# Fitting a nanobody to a PASTA domain-containing protein

The surface this nanobody covers is made of β-strands and their neighbouring loops on a PASTA domain-containing protein from Bacillota. Lysines and arginines give it considerable positive charge, and among them lie valines, isoleucines and exposed stretches of backbone.

The target sequence, possibly one domain of the protein: MDDIIDGLPETTNGKGVARNFESTGDFEQTIRDFDALNPIDVKEIQTKYGSGKVGKLSDGTTVVARPGSTTGGATLEIRVSNRKVYKIRY

The starting nanobody: QLQLVESGGGLVQAGGSMRLSCAASGFFNDYDPGWHRQAPGKQRELVAKIELAYTEYDDSVKGRFTISRDNTKNTVYLQMNSLKVEDTAVYYCAALDFDGDYNKLYWGQGTQVTVSS

Predicted complex (target, then binder):
Amino acid sequence: MDDIIDGLPETTNGKGVARNFESTGDFEQTIRDFDALNPIDVKEIQTKYGSGKVGKLSDGTTVVARPGSTTGGATLEIRVSNRKVYKIRY
Amino acid sequence: QLQLVESGGGLVQAGGSMRLSCAASGFFNDYDPGWHRQAPGKQRELVAKIELAYTEYDDSVKGRFTISRDNTKNTVYLQMNSLKVEDTAVYYCAALDFDGDYNKLYWGQGTQVTVSS
């Protein structure tokens, strides 16, 4: 997991379990980064901002690619556990 | 701010079936819903959850309970079949919000399920 966040600026505000990082690109780049993790059991999901993807890594980590909203950008979310979550904002 | 209201609980004989419902006060698709239960003198435990497109069940209920959701109604269900006295508990609807910086868990008020032999 360190590889995917390596070199990205962290914007975590310190309250809650998620660590937030900034990247460049759009939802297409979000999907490319999702695919680069080689998730299995990949499924389409519906969010209030559009369709996204969810998958599983070999260690049980859940990865999510979500599209942007009218007020926000695409997000790659990596849920290592209920207490260890990484979010990459595009 | 999200409010969850359970319904469908009550008294049932062992071997019977019951369906619990949980209505959410607003848009629910982005939350990970679940059902937990708490028997007298025990800690609240996970029964079933939907994590996005995946489902997970406690081993004690696999094959007997089914969690489902209807996003058009902002509702999540727990179908409970082949009920056992050990399933007696207060059942709580939960919704996990991963949005933003918080991992916030919203709870309903609970509905009593009593399984008699």

Residues are numbered sequentially along each chain, without an antibody numbering scheme. All structures and binding changes come from a model's prediction and rating of each variant's interface, not from measurement.

At the start, the binder's CDR1 loop lies against target Thr47 and Lys48, CDR2 covers the strands around target Val54, and CDR3 reaches target Gly16 and Lys87. Each candidate adds substitutions to the parent sequence, the best design so far, and is compared with it.

## 1. D32V and Y102E

With D32V and Y102E, computed binding goes down. In the parent sequence, binder Asp32 forms a salt bridge with target Arg79, and Tyr102 rests on target Lys15 and Gly16. Valine cannot keep the bridge, but the candidate has no reliable modelled position, and either substitution could be responsible.

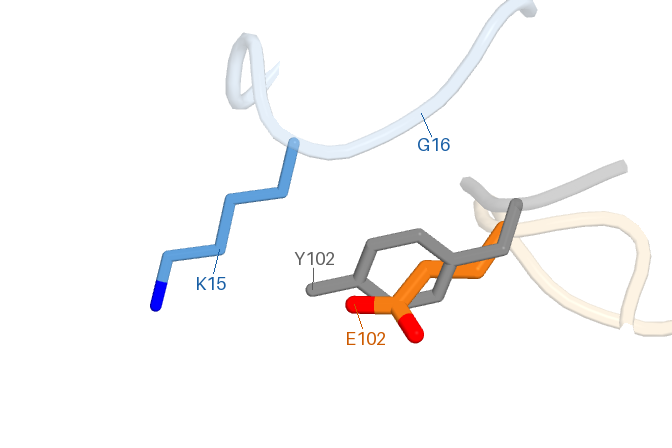
Y102E beside target Lys15 and Gly16, with the old side chain gray, the new one orange and target residues blue. Dashes in these pictures mark polar contacts in a single prediction; the text goes by what most predictions agree on, which may be fewer bonds.

## 2. F27W, E51Y, A53E and N103S

Predicted affinity is much lower with F27W, E51Y, A53E and N103S. Binder Glu51 normally pairs with target Lys56 and Arg79, while Phe27, Ala53 and Asn103 lie against target Lys48, Lys43 and Val17, respectively. Three side chains grow, so crowding is plausible, though the complex is too uncertain to show it.

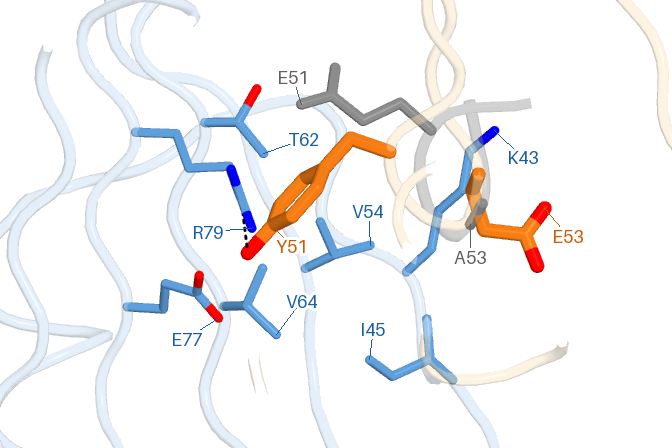
E51Y and A53E with target residues including Lys43, Thr62 and Arg79.

## 3. Y54L and D99Q

Y54L with D99Q sends computed binding sharply down. Binder Tyr54 spreads over target Asp41, Lys43, Val54, Gly55 and Lys56 and hydrogen bonds to the Asp41 backbone, whereas binder Asp99 only grazes target Lys87. Losing the ring and hydroxyl seems the likelier cause, but the substitutions are not separated and their new contacts are unknown.

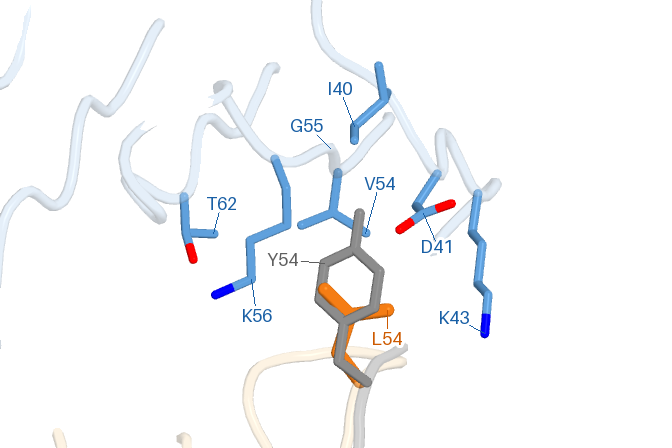
Y54L near target Asp41, Lys43, Val54, Gly55 and Lys56.

## 4. E51L

E51L alone lowers predicted affinity. Leucine can make neither the glutamate's salt bridges to target Lys56 and Arg79 nor its hydrogen bond to target Thr62. These may help seat this parent sequence, since the model no longer places the binder with certainty.

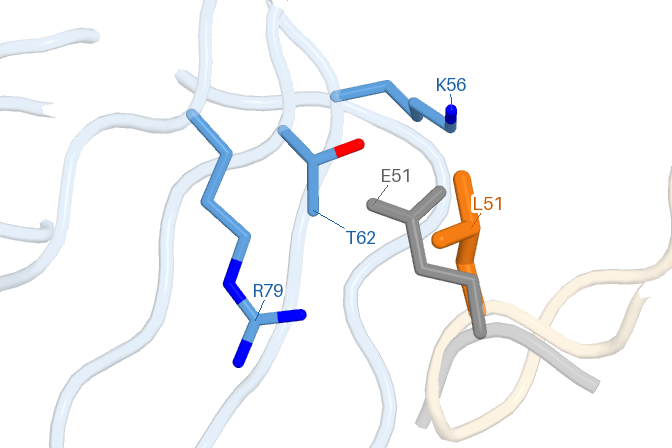
E51L beside target Lys56, Thr62 and Arg79.

## 5. L52Y, Y54L, F98D and D101K

Computed binding goes down with L52Y, Y54L, F98D and D101K. Besides removing binder Tyr54, this candidate replaces Leu52, which covers target Ile45, Val54 and Val64, and Phe98, which lies on target Glu77, Arg79 and Val85. Binder Asp101, hydrogen bonded to target Asn13 and Asn20, reverses charge. No dependable complex emerges to distinguish these effects.

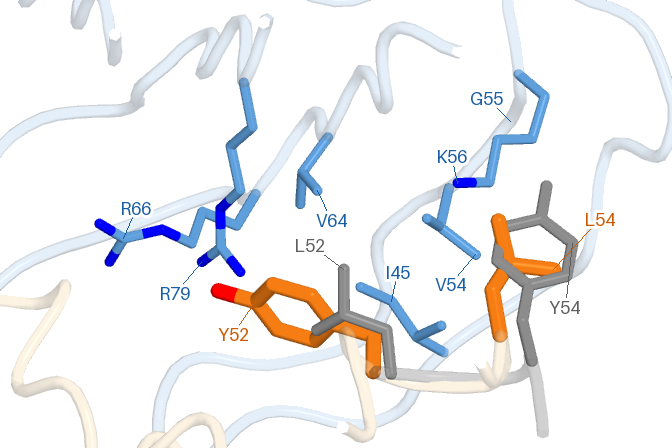
Y54L and L52Y near target Ile45, Val54, Lys56 and Val64.

## 6. D32E, L52V, Y54F and Y102W

The combination D32E, L52V, Y54F and Y102W has lower predicted affinity. Each substitution keeps the broad chemical class but changes geometry: valine has less reach toward the target's hydrophobic patch, and phenylalanine lacks a hydroxyl for the target Asp41 backbone. Such details may matter, although the new contacts cannot be assigned.

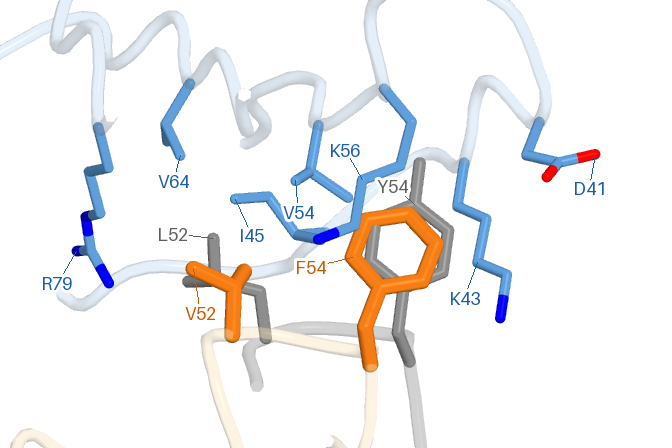
Y54F and L52V near target Asp41, Ile45, Val54 and Val64.

## 7. A53D

With A53D, computed binding goes down. Binder Ala53 sits against target Lys43, so an acid looks complementary, yet the binder's placement becomes uncertain. Perhaps the site is too tight, or aspartate sheds water without forming a good ion pair.

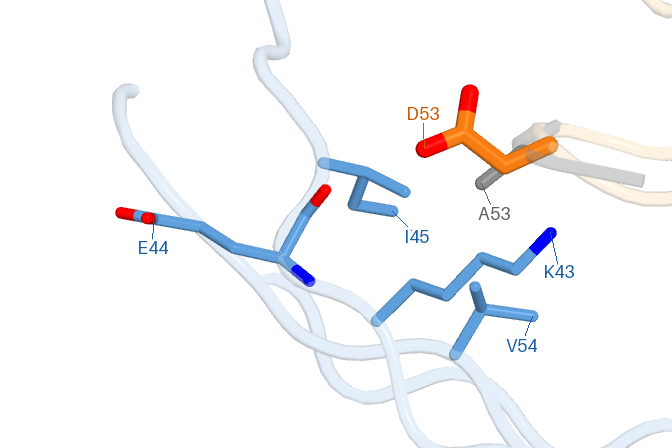
A53D beside target Lys43, Glu44, Ile45 and Val54.

## 8. P33V and Y102D

Predicted affinity is higher with P33V and Y102D, and both enter the parent sequence. Binder position 102 trades packing against target Lys15 and Gly16 for a hydrogen bond to the Gly16 backbone, while binder Asp101 loses its bond to target Asn20. Position 33 makes no lasting contact either way, but removing proline could contribute through loop shape.

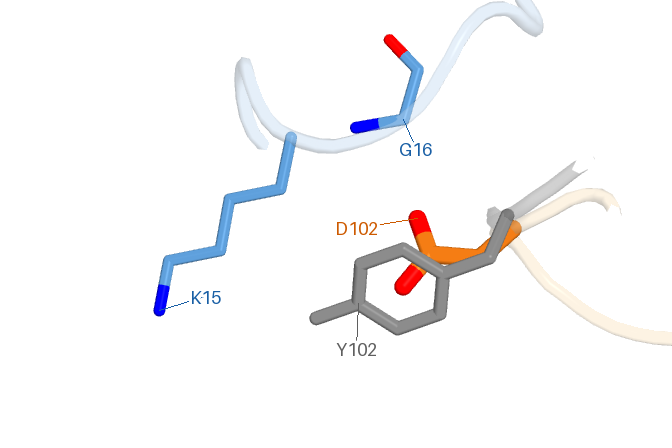
Y102D beside target Lys15 and Gly16.

## 9. F27K, E51D, L96Y and F98Y

F27K, E51D, L96Y and F98Y together bring computed binding down. Binder Lys27 gives up the ring's contact with target Thr47 and Lys48. The shorter Asp51 keeps target Arg79 but loses Lys56 and Thr62, and binder Tyr98 leaves target Val85. Position 96 stays peripheral. A new salt bridge from binder Glu56 to target Lys56 apparently does not compensate.

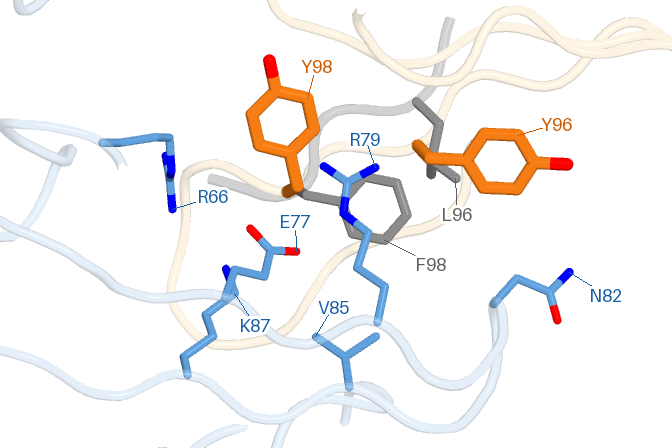
F98Y and L96Y near target Arg79, Asn82, Val85 and Lys87.

## 10. D30S and K49R

With D30S and K49R, predicted affinity is lower. Binder Ser30 loses the aspartate's contact with target Thr47, while Arg49, like the lysine, only brushes target Asn82. Binder Asp99 also loses a hydrogen bond to target Tyr49, suggesting that the effects spread to CDR3.

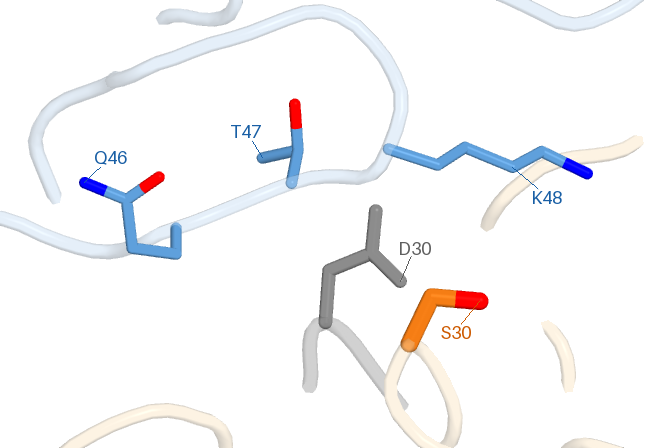
D30S beside target Gln46, Thr47 and Lys48.

## 11. N29T, D30N, L52V and Y54E

Computed binding falls steeply with N29T, D30N, L52V and Y54E. The CDR1 substitutions lie by target Gln46 and Thr47, and the CDR2 pair removes much of the nonpolar surface covering target Val54 and its neighbours. That loss is a reasonable suspect, but there is no trustworthy complex to confirm it.

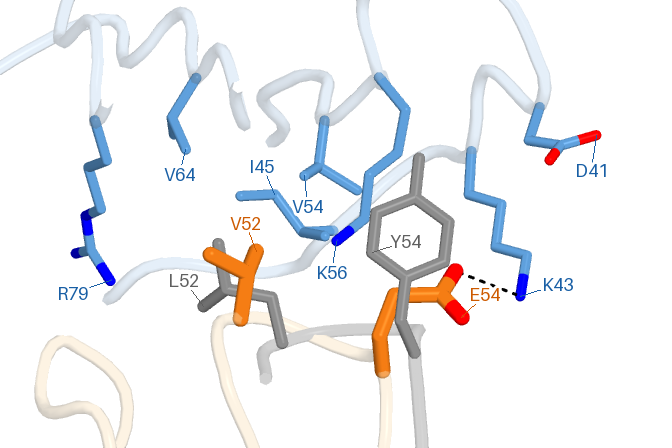
Y54E and L52V near target Lys43, Ile45, Val54 and Lys56.

## 12. N103P

With N103P, computed binding goes up, and the substitution is carried forward. In the current parent sequence, binder Asn103 only skims the target, whereas proline settles against target Val17. Its nonpolar ring suits a valine, and its restricted backbone may also steady CDR3.

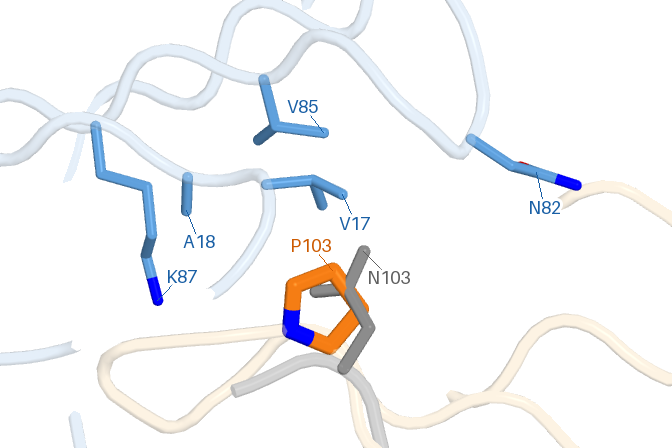
N103P with target Val17, Ala18, Asn82, Val85 and Lys87.

## 13. E56Q and D102S

E56Q and D102S give lower predicted affinity. Binder Asp102 now lies on target Gly16 and hydrogen bonds to the backbone of target Val17 and Ala18. The shorter serine holds only Val17, and binder Asp99 loses a salt bridge to target Lys48. Binder position 56 has no stable contact, though its lost charge could matter near so basic a surface.

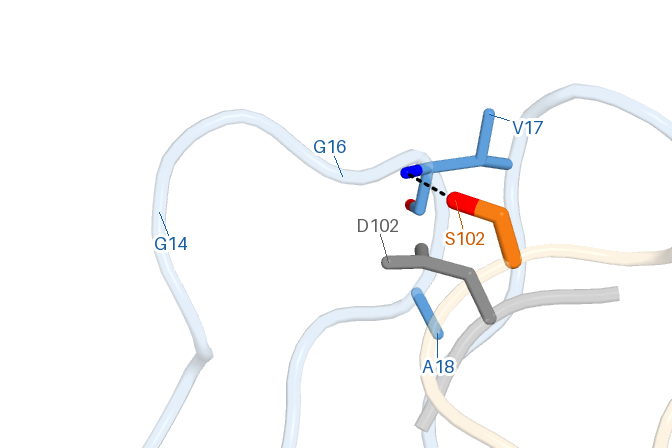
D102S beside target Gly14, Gly16, Val17 and Ala18.

## 14. D102N

D102N leaves computed binding essentially unchanged, and the parent sequence keeps aspartate. Asparagine preserves both the contact with target Gly16 and the bonds to the Val17 and Ala18 backbone. Shape and hydrogen bonding therefore appear to matter more here than charge.

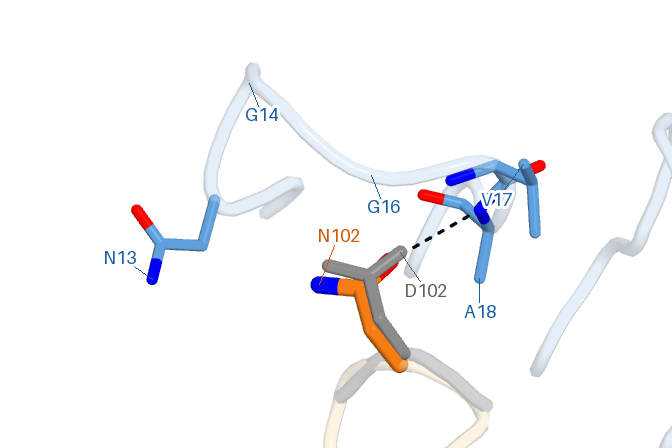
D102N near target Gly16, Val17 and Ala18.

## 15. F28I and L96I

Predicted affinity is higher with F28I and L96I, so both are kept. Neither isoleucine makes a persistent target contact, and of the old pair only Leu96 grazes target Asn82. Binder Phe98 shifts from target Val85 to Glu77, and binder Asp99 loses a bond to target Thr70. These contacts do not explain the gain.

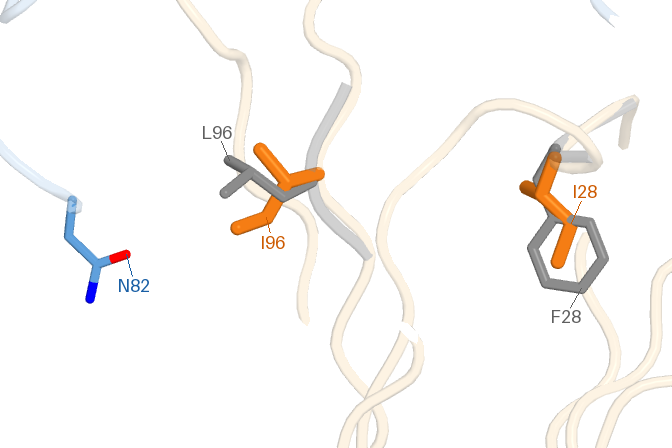
L96I and F28I with target Asn82.

## 16. N29A, Y31V, D102N and L105E

N29A, Y31V, D102N and L105E raise computed binding and define the new parent sequence. Binder Ala29 fits against target Gln46, which asparagine hardly reaches. Val31 and Glu105 have no regular target partner, and Asn102 keeps the aspartate's contacts. Since D102N alone is neutral in an earlier parent sequence, the gain probably lies among the other three.

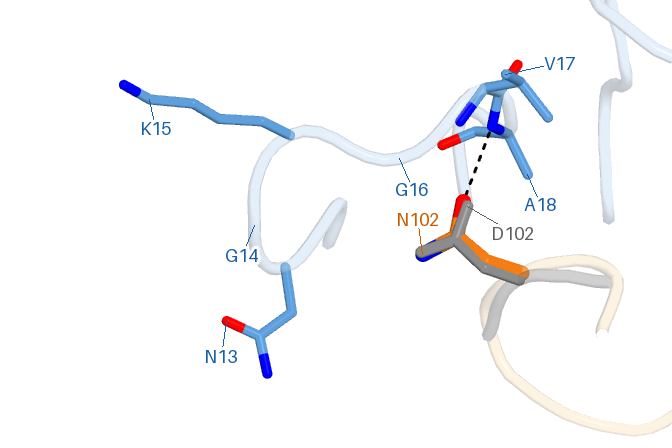
D102N beside target Asn13 through Ala18.

## 17. Y54T

With Y54T, predicted affinity is lower. Binder Tyr54 here hydrogen bonds to the backbone of target Asp41, Val54 and Gly55 and lies against target Lys43 and Lys56; threonine merely brushes Lys56. Binder Glu51 also loses target Lys56 and Thr62, so the tyrosine may both fill its own site and position its neighbours.

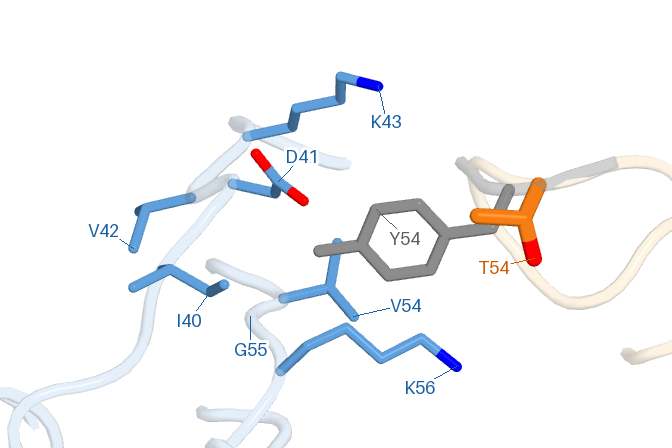
Y54T near target Asp41, Lys43, Val54, Gly55 and Lys56.

## 18. A29G, E51D, T55P and N102D

Computed binding goes far down with A29G, E51D, T55P and N102D. Binder Asp51 retains the glutamate's partners, but Gly29 nearly leaves target Gln46 and Asp102 lacks the bond to target Ala18. Binder Leu52 loses target Ile45, and the CDR3 backbone loses bonds to target Asn20 and Arg89. Glycine and proline may disturb the loops, though no single cause is isolated.

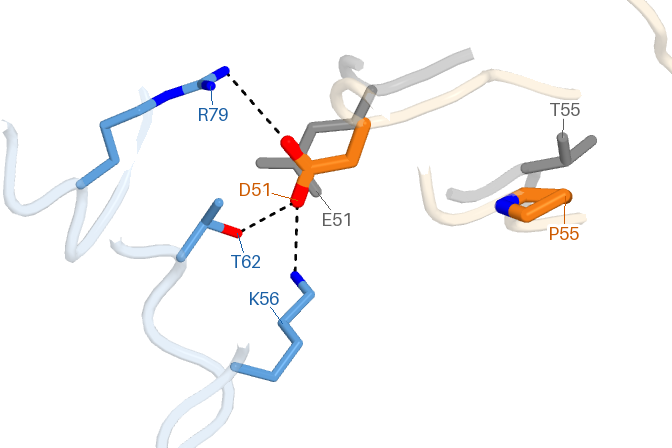
E51D and T55P with target Lys56, Thr62 and Arg79.

## 19. E51I

Predicted affinity stays about level with E51I, which is not adopted. Isoleucine gives up the salt bridges to target Lys56 and Arg79 and the bond to target Thr62, keeping only a glancing contact with Arg79. Those interactions thus seem dispensable here. The contrast with E51L could reflect side-chain shape or a parent sequence better anchored elsewhere.

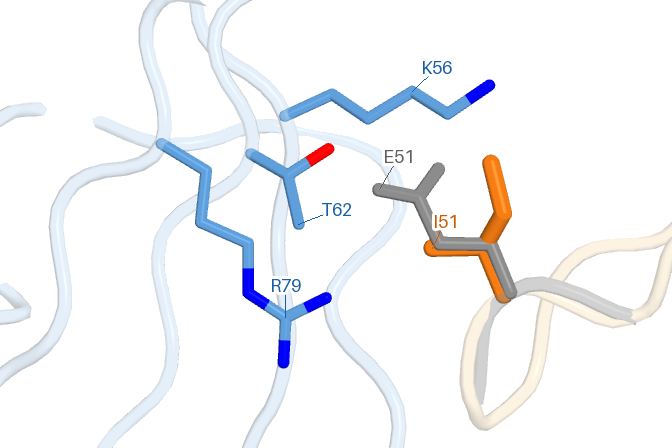
E51I beside target Lys56, Thr62 and Arg79.

## The resulting design

Candidate 16 is the overall best, with much higher predicted affinity than the start. It carries F28I, N29A, Y31V, P33V, L96I, Y102N, N103P and L105E.

Its sequence: QLQLVESGGGLVQAGGSMRLSCAASGFIADVDVGWHRQAPGKQRELVAKIELAYTEYDDSVKGRFTISRDNTKNTVYLQMNSLKVEDTAVYYCAAIDFDGDNPKEYWGQGTQVTVSS

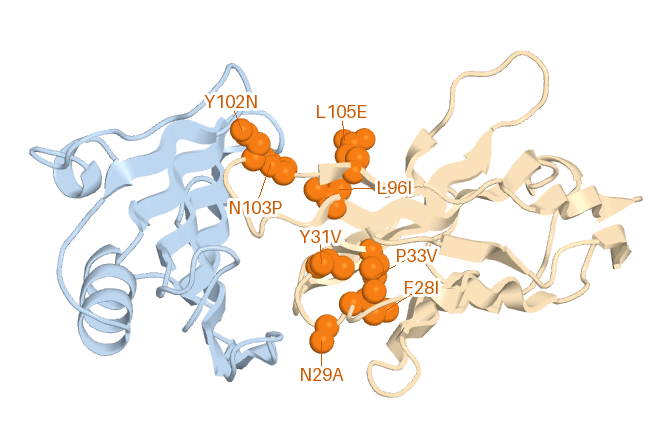
The whole final complex, with the target pale blue, the binder pale orange and side chains that differ from the start as orange spheres.

## What the target wants from a binder

In CDR2, the predictions favor a tyrosine at binder position 54, offering a ring for packing and a hydroxyl for exposed backbone. Beside it they favor a small Ala53 and retain Leu52 over target Ile45, Val54 and Val64, although that leucine is never varied alone.

In CDR3, they favor asparagine or aspartate at 102 for the backbone of target Val17 and Ala18, followed by proline at 103. Binder Phe27 and Phe98 supply aromatic packing, and the backbone of binder Gly100 bonds to target Lys87 and Arg89.

Binder acids meet the target's bases in the final model: Asp30 with Arg66, Asp32 with Arg79, Asp97 and Asp99 with Lys48, and Asp101 with Arg89. Charge alone is a poor guide, however, since binder Glu51 can become isoleucine in the best design at little predicted cost. The predictions argue against an acid at 53 or a small residue at 54 and, less directly, against changing several contacting CDR2 residues at once.